Client: My target is a GNAT family N-acetyltransferase from Shewanella: MSTLTSTRLRLRPMDETDETLFMELFCSDNIMANIGASFGEDRAKRAFTKTLKVSRTEGSDTKCWTILLQHEPQALGIISFSALGKSLGADIGIMLSRHAQGKLIADEAVVLLAQHGFNSMGLAHIRAEFMAGNLATKRITRKLRFTEPQPLADKEGWQQCFLYPRLAN
The starting minibinder is: DDDDDISDEELLYRLKFFAKAVERYAKKPSKDEIKETFDQMFSAKQKERLKKLLKKKYGKEEYKYLEKYLN

Folding the sequences together gives this model.
Amino acid sequence: MSTLTSTRLRLRPMDETDETLFMELFCSDNIMANIGASFGEDRAKRAFTKTLKVSRTEGSDTKCWTILLQHEPQALGIISFSALGKSLGADIGIMLSRHAQGKLIADEAVVLLAQHGFNSMGLAHIRAEFMAGNLATKRITRKLRFTEPQPLADKEGWQQCFLYPRLAN
Amino acid sequence: DDDDDISDEELLYRLKFFAKAVERYAKKPSKDEIKETFDQMFSAKQKERLKKLLKKKYGKEEYKYLEKYLN
Repeated sequence: MSTLTSTRLRLRPMDETDETLFMELFCSDNIMANIGASFGEDRAKRAFTKTLKVSRTEGSDTKCWTILLQHEPQALGIISFSALGKSLGADIGIMLSRHAQGKLIADEAVVLLAQHGFNSMGLAHIRAEFMAGNLATKRITRKLRFTEPQPLADKEGWQQCFLYPRLAN
Repeated sequence: DDDDDISDEELLYRLKFFAKAVERYAKKPSKDEIKETFDQMFSAKQKERLKKLLKKKYGKEEYKYLEKYLN
């Protein structure tokens, strides 16, 4: 895994220094509101250790990057591909700390990781799956030209949409 | 309903990109993985559009490798 960069952001591979960030995200009822039940502290620590190991394992189904501003050490969130190796696509997911929200950071991070997925990882498509009430994700996916969200047949209250490679943007 | 919103050029580009992804896949993909991905990327209407595009445009060897995905 390599560090990805844009004008404002860098996405570096998740590492051991990200435990505090991971705890902040997964133990927060507010941040988890559109994902699921927040974790207790012990569960979150175990989940972090497992996630880090999986992300570092060659050929695994999950790869995680930490989102930062260029030249600043404070981690802003996590962006990931999951479901790798189950098809020629991947699922994209993002979680931002509260102080990073509302600044278009999610928009820029999704663009940067999606480009890497298409250009360097050989992905054919990228899927977003989210609760129907997740208005922030609906805004981002529409802005970035994912397909119109459609209900999941086997997961009531959830939607999915897809990003495909495009000719000359 | 939005299946018809993209141009013929864009639809063909997506098919070419799909074919490239199949070749670049880290391991040899199974027939099921290929079919699942293809069915996700192309609606039934889009598949029919592609069949017509390949017949009308050519003939050409550069597009022959794409025909196998439409059968």
Where do they meet?

Consultant: The binder's first helix lies against target Phe118, Ala124 and the Tyr164 to Leu167 loop. Its second helix reaches target Leu88, Ala124, His125, Phe162 and Tyr164, and binder Tyr25 meets the Gly85 to Leu88 loop. Every residue numbered above 71 is the target's. All structures and outcomes here are computed and would need confirming by experiment.

Client: Each step edits the parent, the best design so far. How does Phe17Gln change affinity?

Consultant: Predicted affinity rises, making this the parent. In the first helix, Phe17 packs against target Phe118 and Pro165, while glutamine keeps only Pro165. A flexible, polar side chain may suit this spot better than a bulky ring.

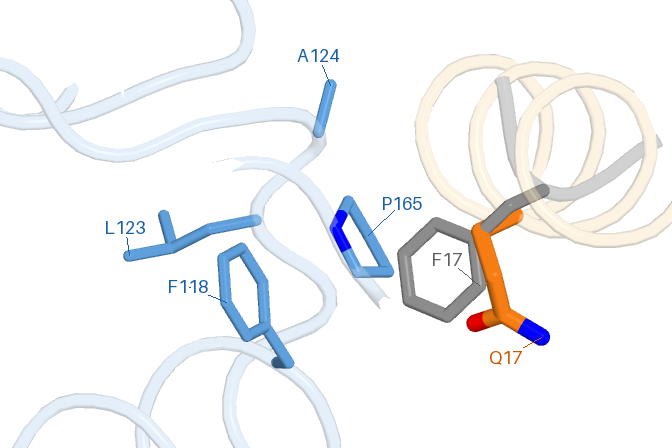
Phe17Gln near target Phe118 and Pro165, with the old side chain gray, the new one orange and target residues blue. Throughout, dashed lines are the polar contacts of just the one model drawn; the text follows the consensus of the predictions, so the two can differ.

Client: Is it true that Glu61Lys leaves binding unaffected?

Consultant: Yes, essentially, in the prediction, so the parent stays. This loop position makes no lasting target contact with either charge.

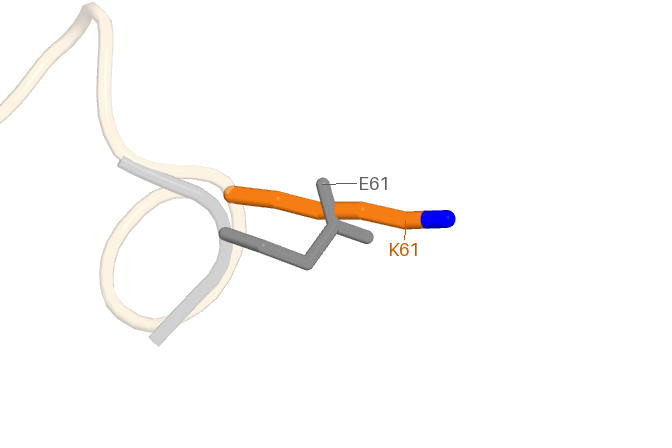
Glu61Lys, with no target residue near enough to draw.

Client: True or false: with Asp1Glu+Arg24Leu, the design binds less well than the parent.

Consultant: False; it is predicted to bind about as well, and neither edit is kept. Residue 1 stays off the target. Arg24, in the first helix, grazes target Phe118, Asn119, Ser120 and Gly122, and leucine grazes only Gly122, so there seems little to lose.

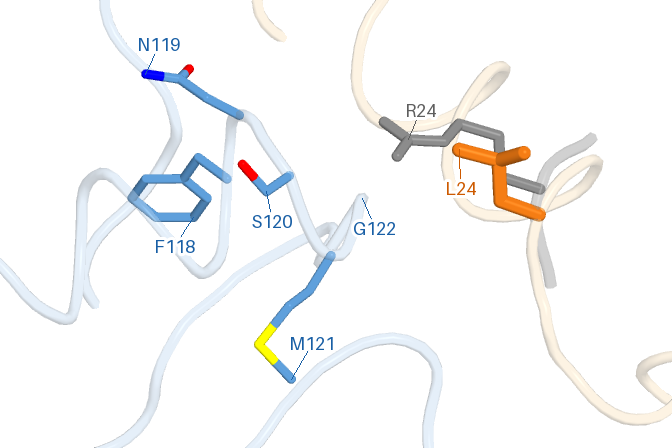
Arg24Leu beside target Phe118 through Gly122.

Client: Where does Gln17Phe+Gln40Met stand relative to the parent?

Consultant: Far behind in predicted binding. The restored Phe17 regains target Phe118. In the second helix, Gln40 hydrogen bonds to target Tyr164 through both side chain and backbone, whereas methionine just packs against His125 and Phe162. Losing those bonds is a plausible cost, but the two edits share the result.

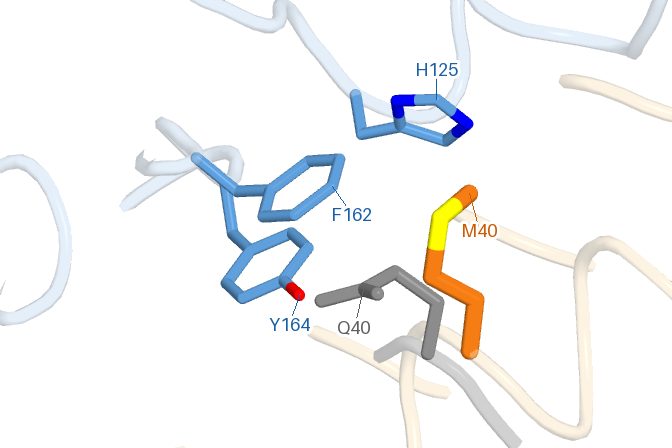
Gln40Met with target His125, Phe162 and Tyr164.

Client: What would you anticipate from Lys20Arg+Tyr25Arg?

Consultant: A predicted improvement, and both edits enter the parent. Position 20, in the first helix, has no steady contact either way. Loop residue Tyr25 hydrogen bonds to the backbone of target Gly85 and Ser87 and packs against them and Leu88; arginine keeps just the Leu88 contact. The contacts don't explain the gain, and neither edit can be credited alone.

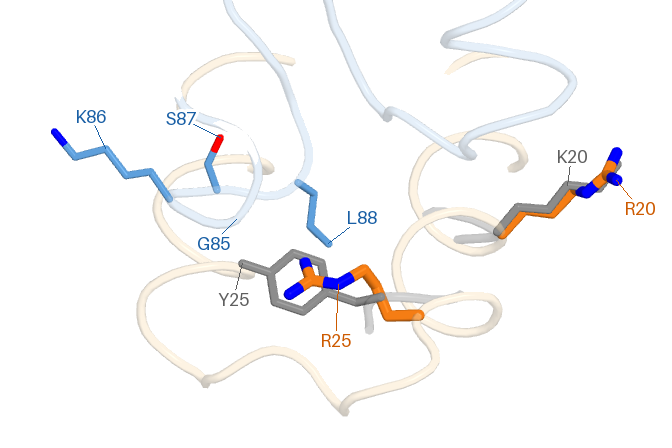
Tyr25Arg and Lys20Arg, with target Gly85 through Leu88.

Client: Does Met41Leu help or hurt?

Consultant: It hurts predicted binding badly. Met41, in the second helix, nestles against target Ala124, His125 and Tyr164, and with leucine no reliable bound structure emerges. Both are hydrophobic, so shape is the likely issue: methionine's slender chain may fit where a branched one cannot.

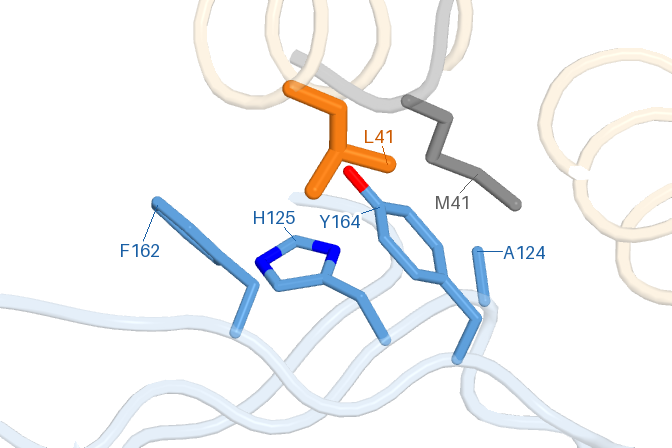
Met41Leu among target Ala124, His125, Phe162 and Tyr164.

Client: Describe the effect of Gln17Phe by itself.

Consultant: Predicted affinity falls. The ring adds target Phe118 to the Pro165 contact, while binder Arg24 loses a hydrogen bond to the Ser120 backbone. Glutamine is thus preferred in two backgrounds, perhaps because the ring disturbs how the helix settles.

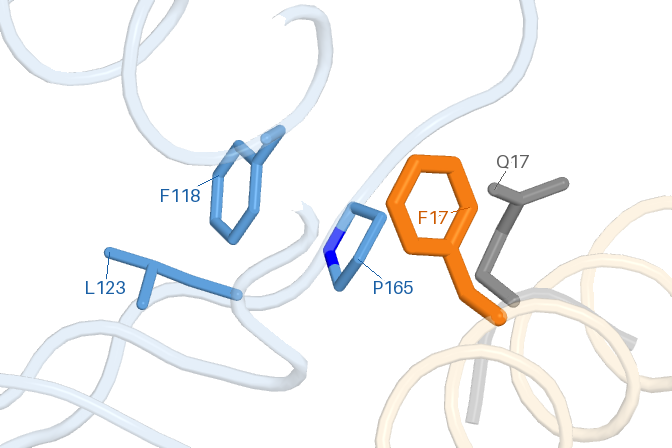
Gln17Phe near target Phe118, Leu123 and Pro165.

Client: Would Glu10Ser leave binding unchanged?

Consultant: Yes, predicted binding barely moves, and Glu10 stays. Both residues hydrogen bond from the first helix to the backbone of target Leu167, though packing shifts from Leu167 to Arg166. Glutamate's length and charge appear dispensable.

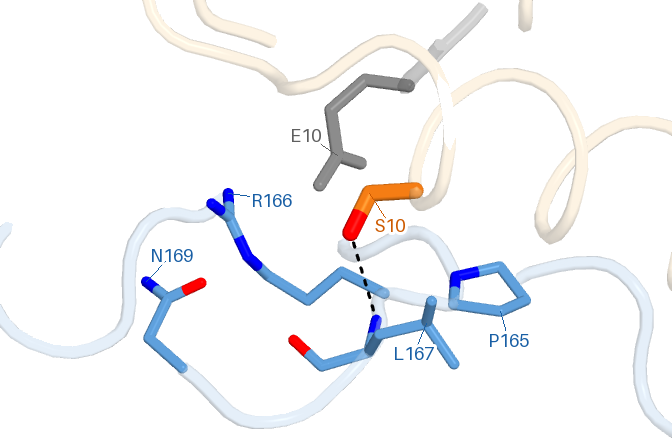
Glu10Ser beside target Arg166 and Leu167.

Client: True or false: Glu23Lys weakens binding.

Consultant: False; the modelled binding is about the same, so the parent stands. Although position 23 is on the first helix, neither side chain steadily touches the target, which probably makes its charge unimportant.

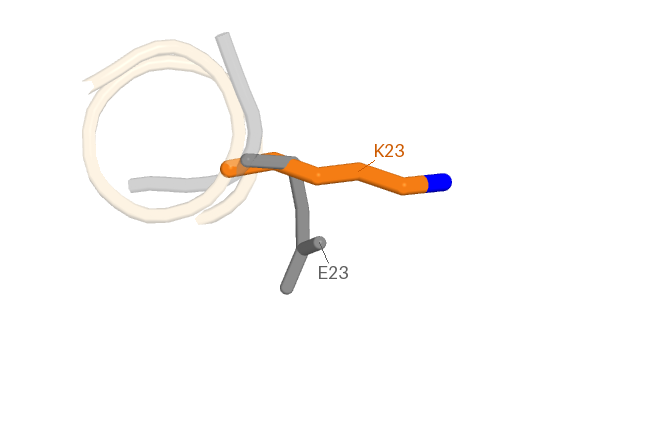
Glu23Lys, with no target residue within drawing range.

Client: How does Arg24Leu alone compare with the parent?

Consultant: Level with it in the prediction, and it isn't kept. Arg24 here hydrogen bonds to the backbone of target Asn119 and Ser120, while leucine merely brushes Gly122. Binder Arg20 picks up a bond to the Phe118 backbone, which may compensate.

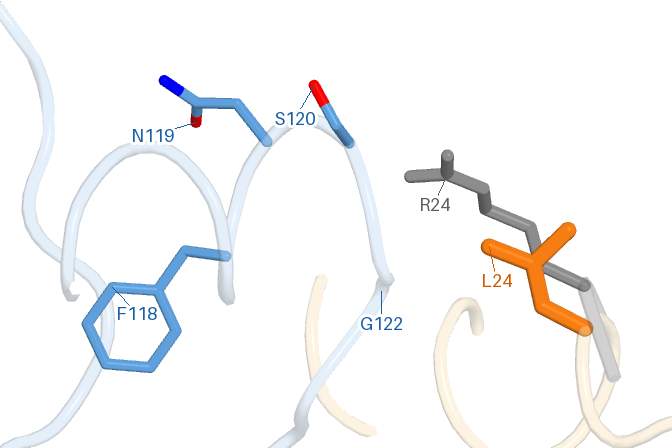
Arg24Leu near target Asn119, Ser120 and Gly122.

Client: What would you expect from Ala21Lys?

Consultant: A decline in predicted binding. Ala21, in the first helix, rests on target Ala124. Lysine adds packing on Gly122 and Leu123 and bonds to the Phe118 and Leu123 backbone. Other new bonds form too, but binder Gln40 loses its side-chain bond to Tyr164, and Arg24 its bond to Ser120. The long side chain may push the interface out of its preferred fit.

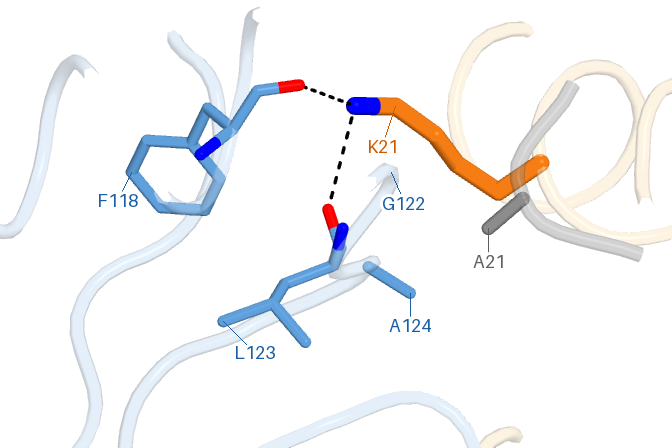
Ala21Lys with target Phe118, Gly122, Leu123 and Ala124.

Client: Is Tyr13Arg a help or a hindrance?

Consultant: A severe hindrance, by prediction. Tyr13, in the first helix, lies against target Pro165, Arg166 and Leu167, and the arginine variant cannot be placed on the target with confidence. Presumably that surface needs the broad ring, and a positive charge beside Arg166 may also be unwelcome.

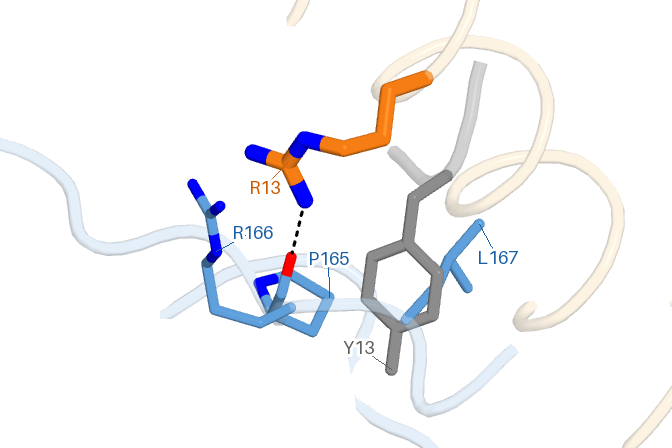
Tyr13Arg against target Pro165, Arg166 and Leu167.

Client: What happens to affinity with Asp3Glu?

Consultant: Predicted affinity rises, and this becomes the parent. Asp3, in the N-terminal tail, has no stable target contact, while glutamate, one carbon longer, just reaches target Thr147 and Tyr164. The extra reach may help, though such faint contact is a thin explanation.

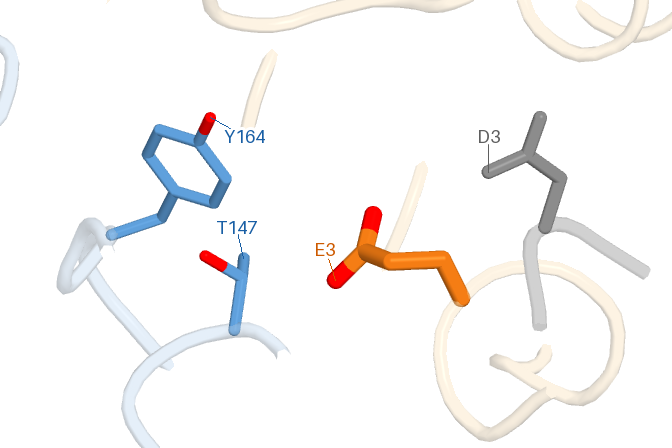
Asp3Glu near target Thr147 and Tyr164.

Client: Is binding indifferent to Pro29Leu?

Consultant: Essentially yes, as modelled, so Pro29 remains. This loop proline packs on target Leu88, and leucine extends to Lys86 and Ser87 as well. Binder Phe18 gains contact with Leu88 while Arg25 loses it, so the changes may roughly cancel.

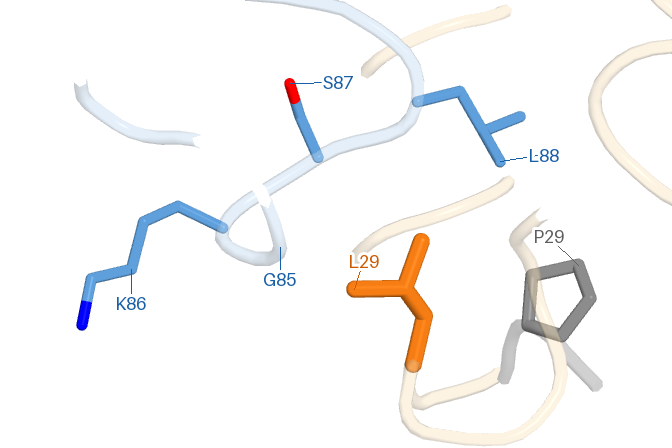
Pro29Leu beside target Lys86, Ser87 and Leu88.

Client: True or false: Thr37Val binds less well than the parent.

Consultant: True, its predicted binding is weaker. Both side chains pack from the second helix onto target Leu88, but with valine, binder Pro29 loses touch with that leucine. Valine replaces threonine's hydroxyl with a methyl, so the polar group may help arrange this corner; in the starting design Thr37 bonds to the Leu88 backbone.

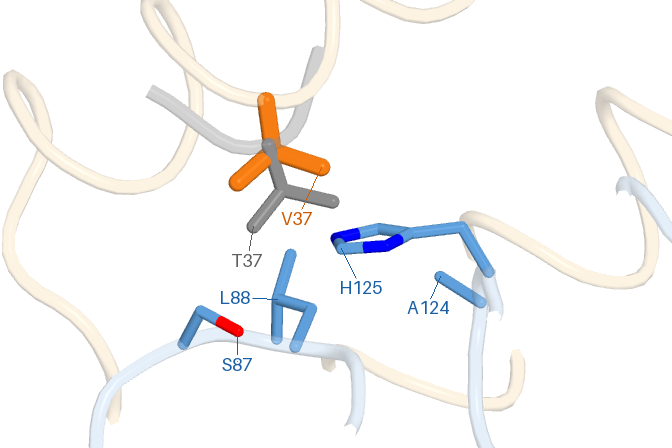
Thr37Val near target Ser87, Leu88, Ala124 and His125.

Client: Where does Asp2Glu stand?

Consultant: Level with the parent in predicted binding, and it isn't adopted. Asp2, in the tail, has no regular target contact. Glutamate brushes target Arg145, an opposite charge, but apparently too lightly to matter.

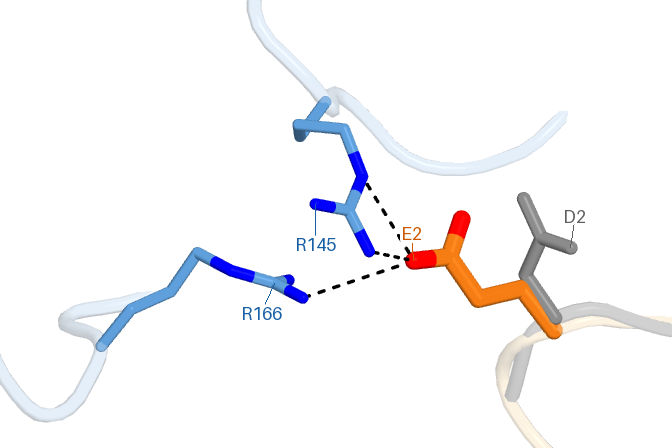
Asp2Glu with target Arg145 and Arg166.

Client: What would you anticipate from Phe18Met?

Consultant: Essentially no predicted change, so Phe18 stays. From the first helix, the ring grazes target Leu88, and methionine grazes Ala124 instead. Either hydrophobic residue seems adequate at this marginal contact.

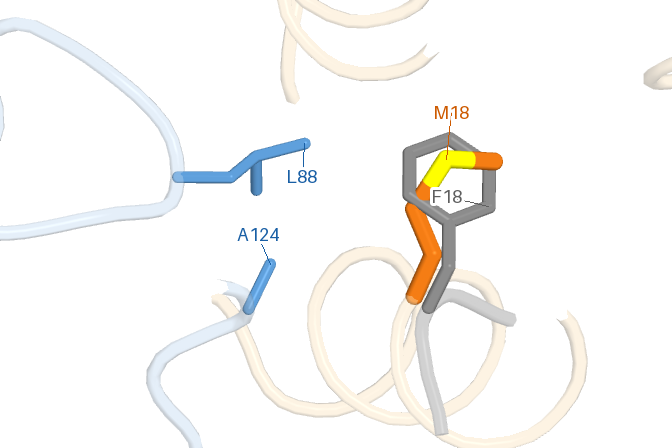
Phe18Met with target Leu88 and Ala124.

Client: Which design is best overall?

Consultant: The one carrying Asp3Glu+Phe17Gln+Lys20Arg+Tyr25Arg. It has a confidently modelled interface and is predicted to bind far better than the start.
Its sequence is: DDEDDISDEELLYRLKQFARAVERRAKKPSKDEIKETFDQMFSAKQKERLKKLLKKKYGKEEYKYLEKYLN

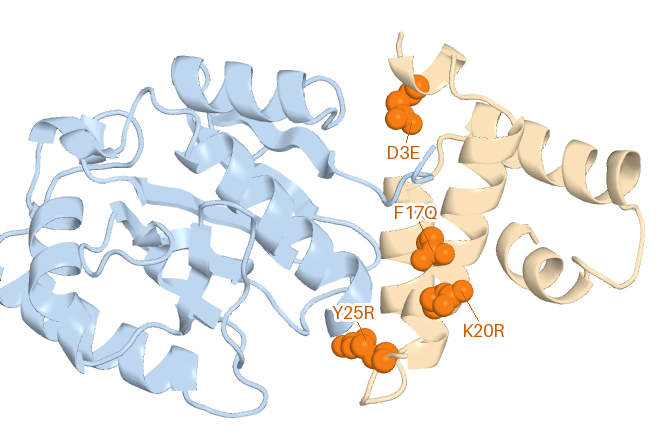
The final complex, with the target pale blue, the binder pale orange and side chains that differ from the start as orange spheres.

Client: So what does this target want from a binder?

Consultant: The predictions favor an aromatic Tyr13 against target Pro165 to Leu167, and an unbranched Met41 against Ala124, His125 and Tyr164. Gln40 looks worth keeping for its bonds to Tyr164, though it was never edited alone. Around that core, they favor a small Ala21 on Ala124, a polar Gln17 by Pro165, threonine at 37 beside Leu88, glutamate at 3, and Arg20 with Arg25 as a pair.

Binder positions 1, 2, 10, 18, 23, 24, 29 and 61 tolerate the substitutions tried. The predictions argue most strongly against arginine at 13, leucine at 41 and the Phe17 and Met40 combination, and also against phenylalanine alone at 17, lysine at 21 and valine at 37. Avoid adding bulk just to gain contacts: at 17 and 21, the larger residue touches more of the target yet is predicted to bind less well.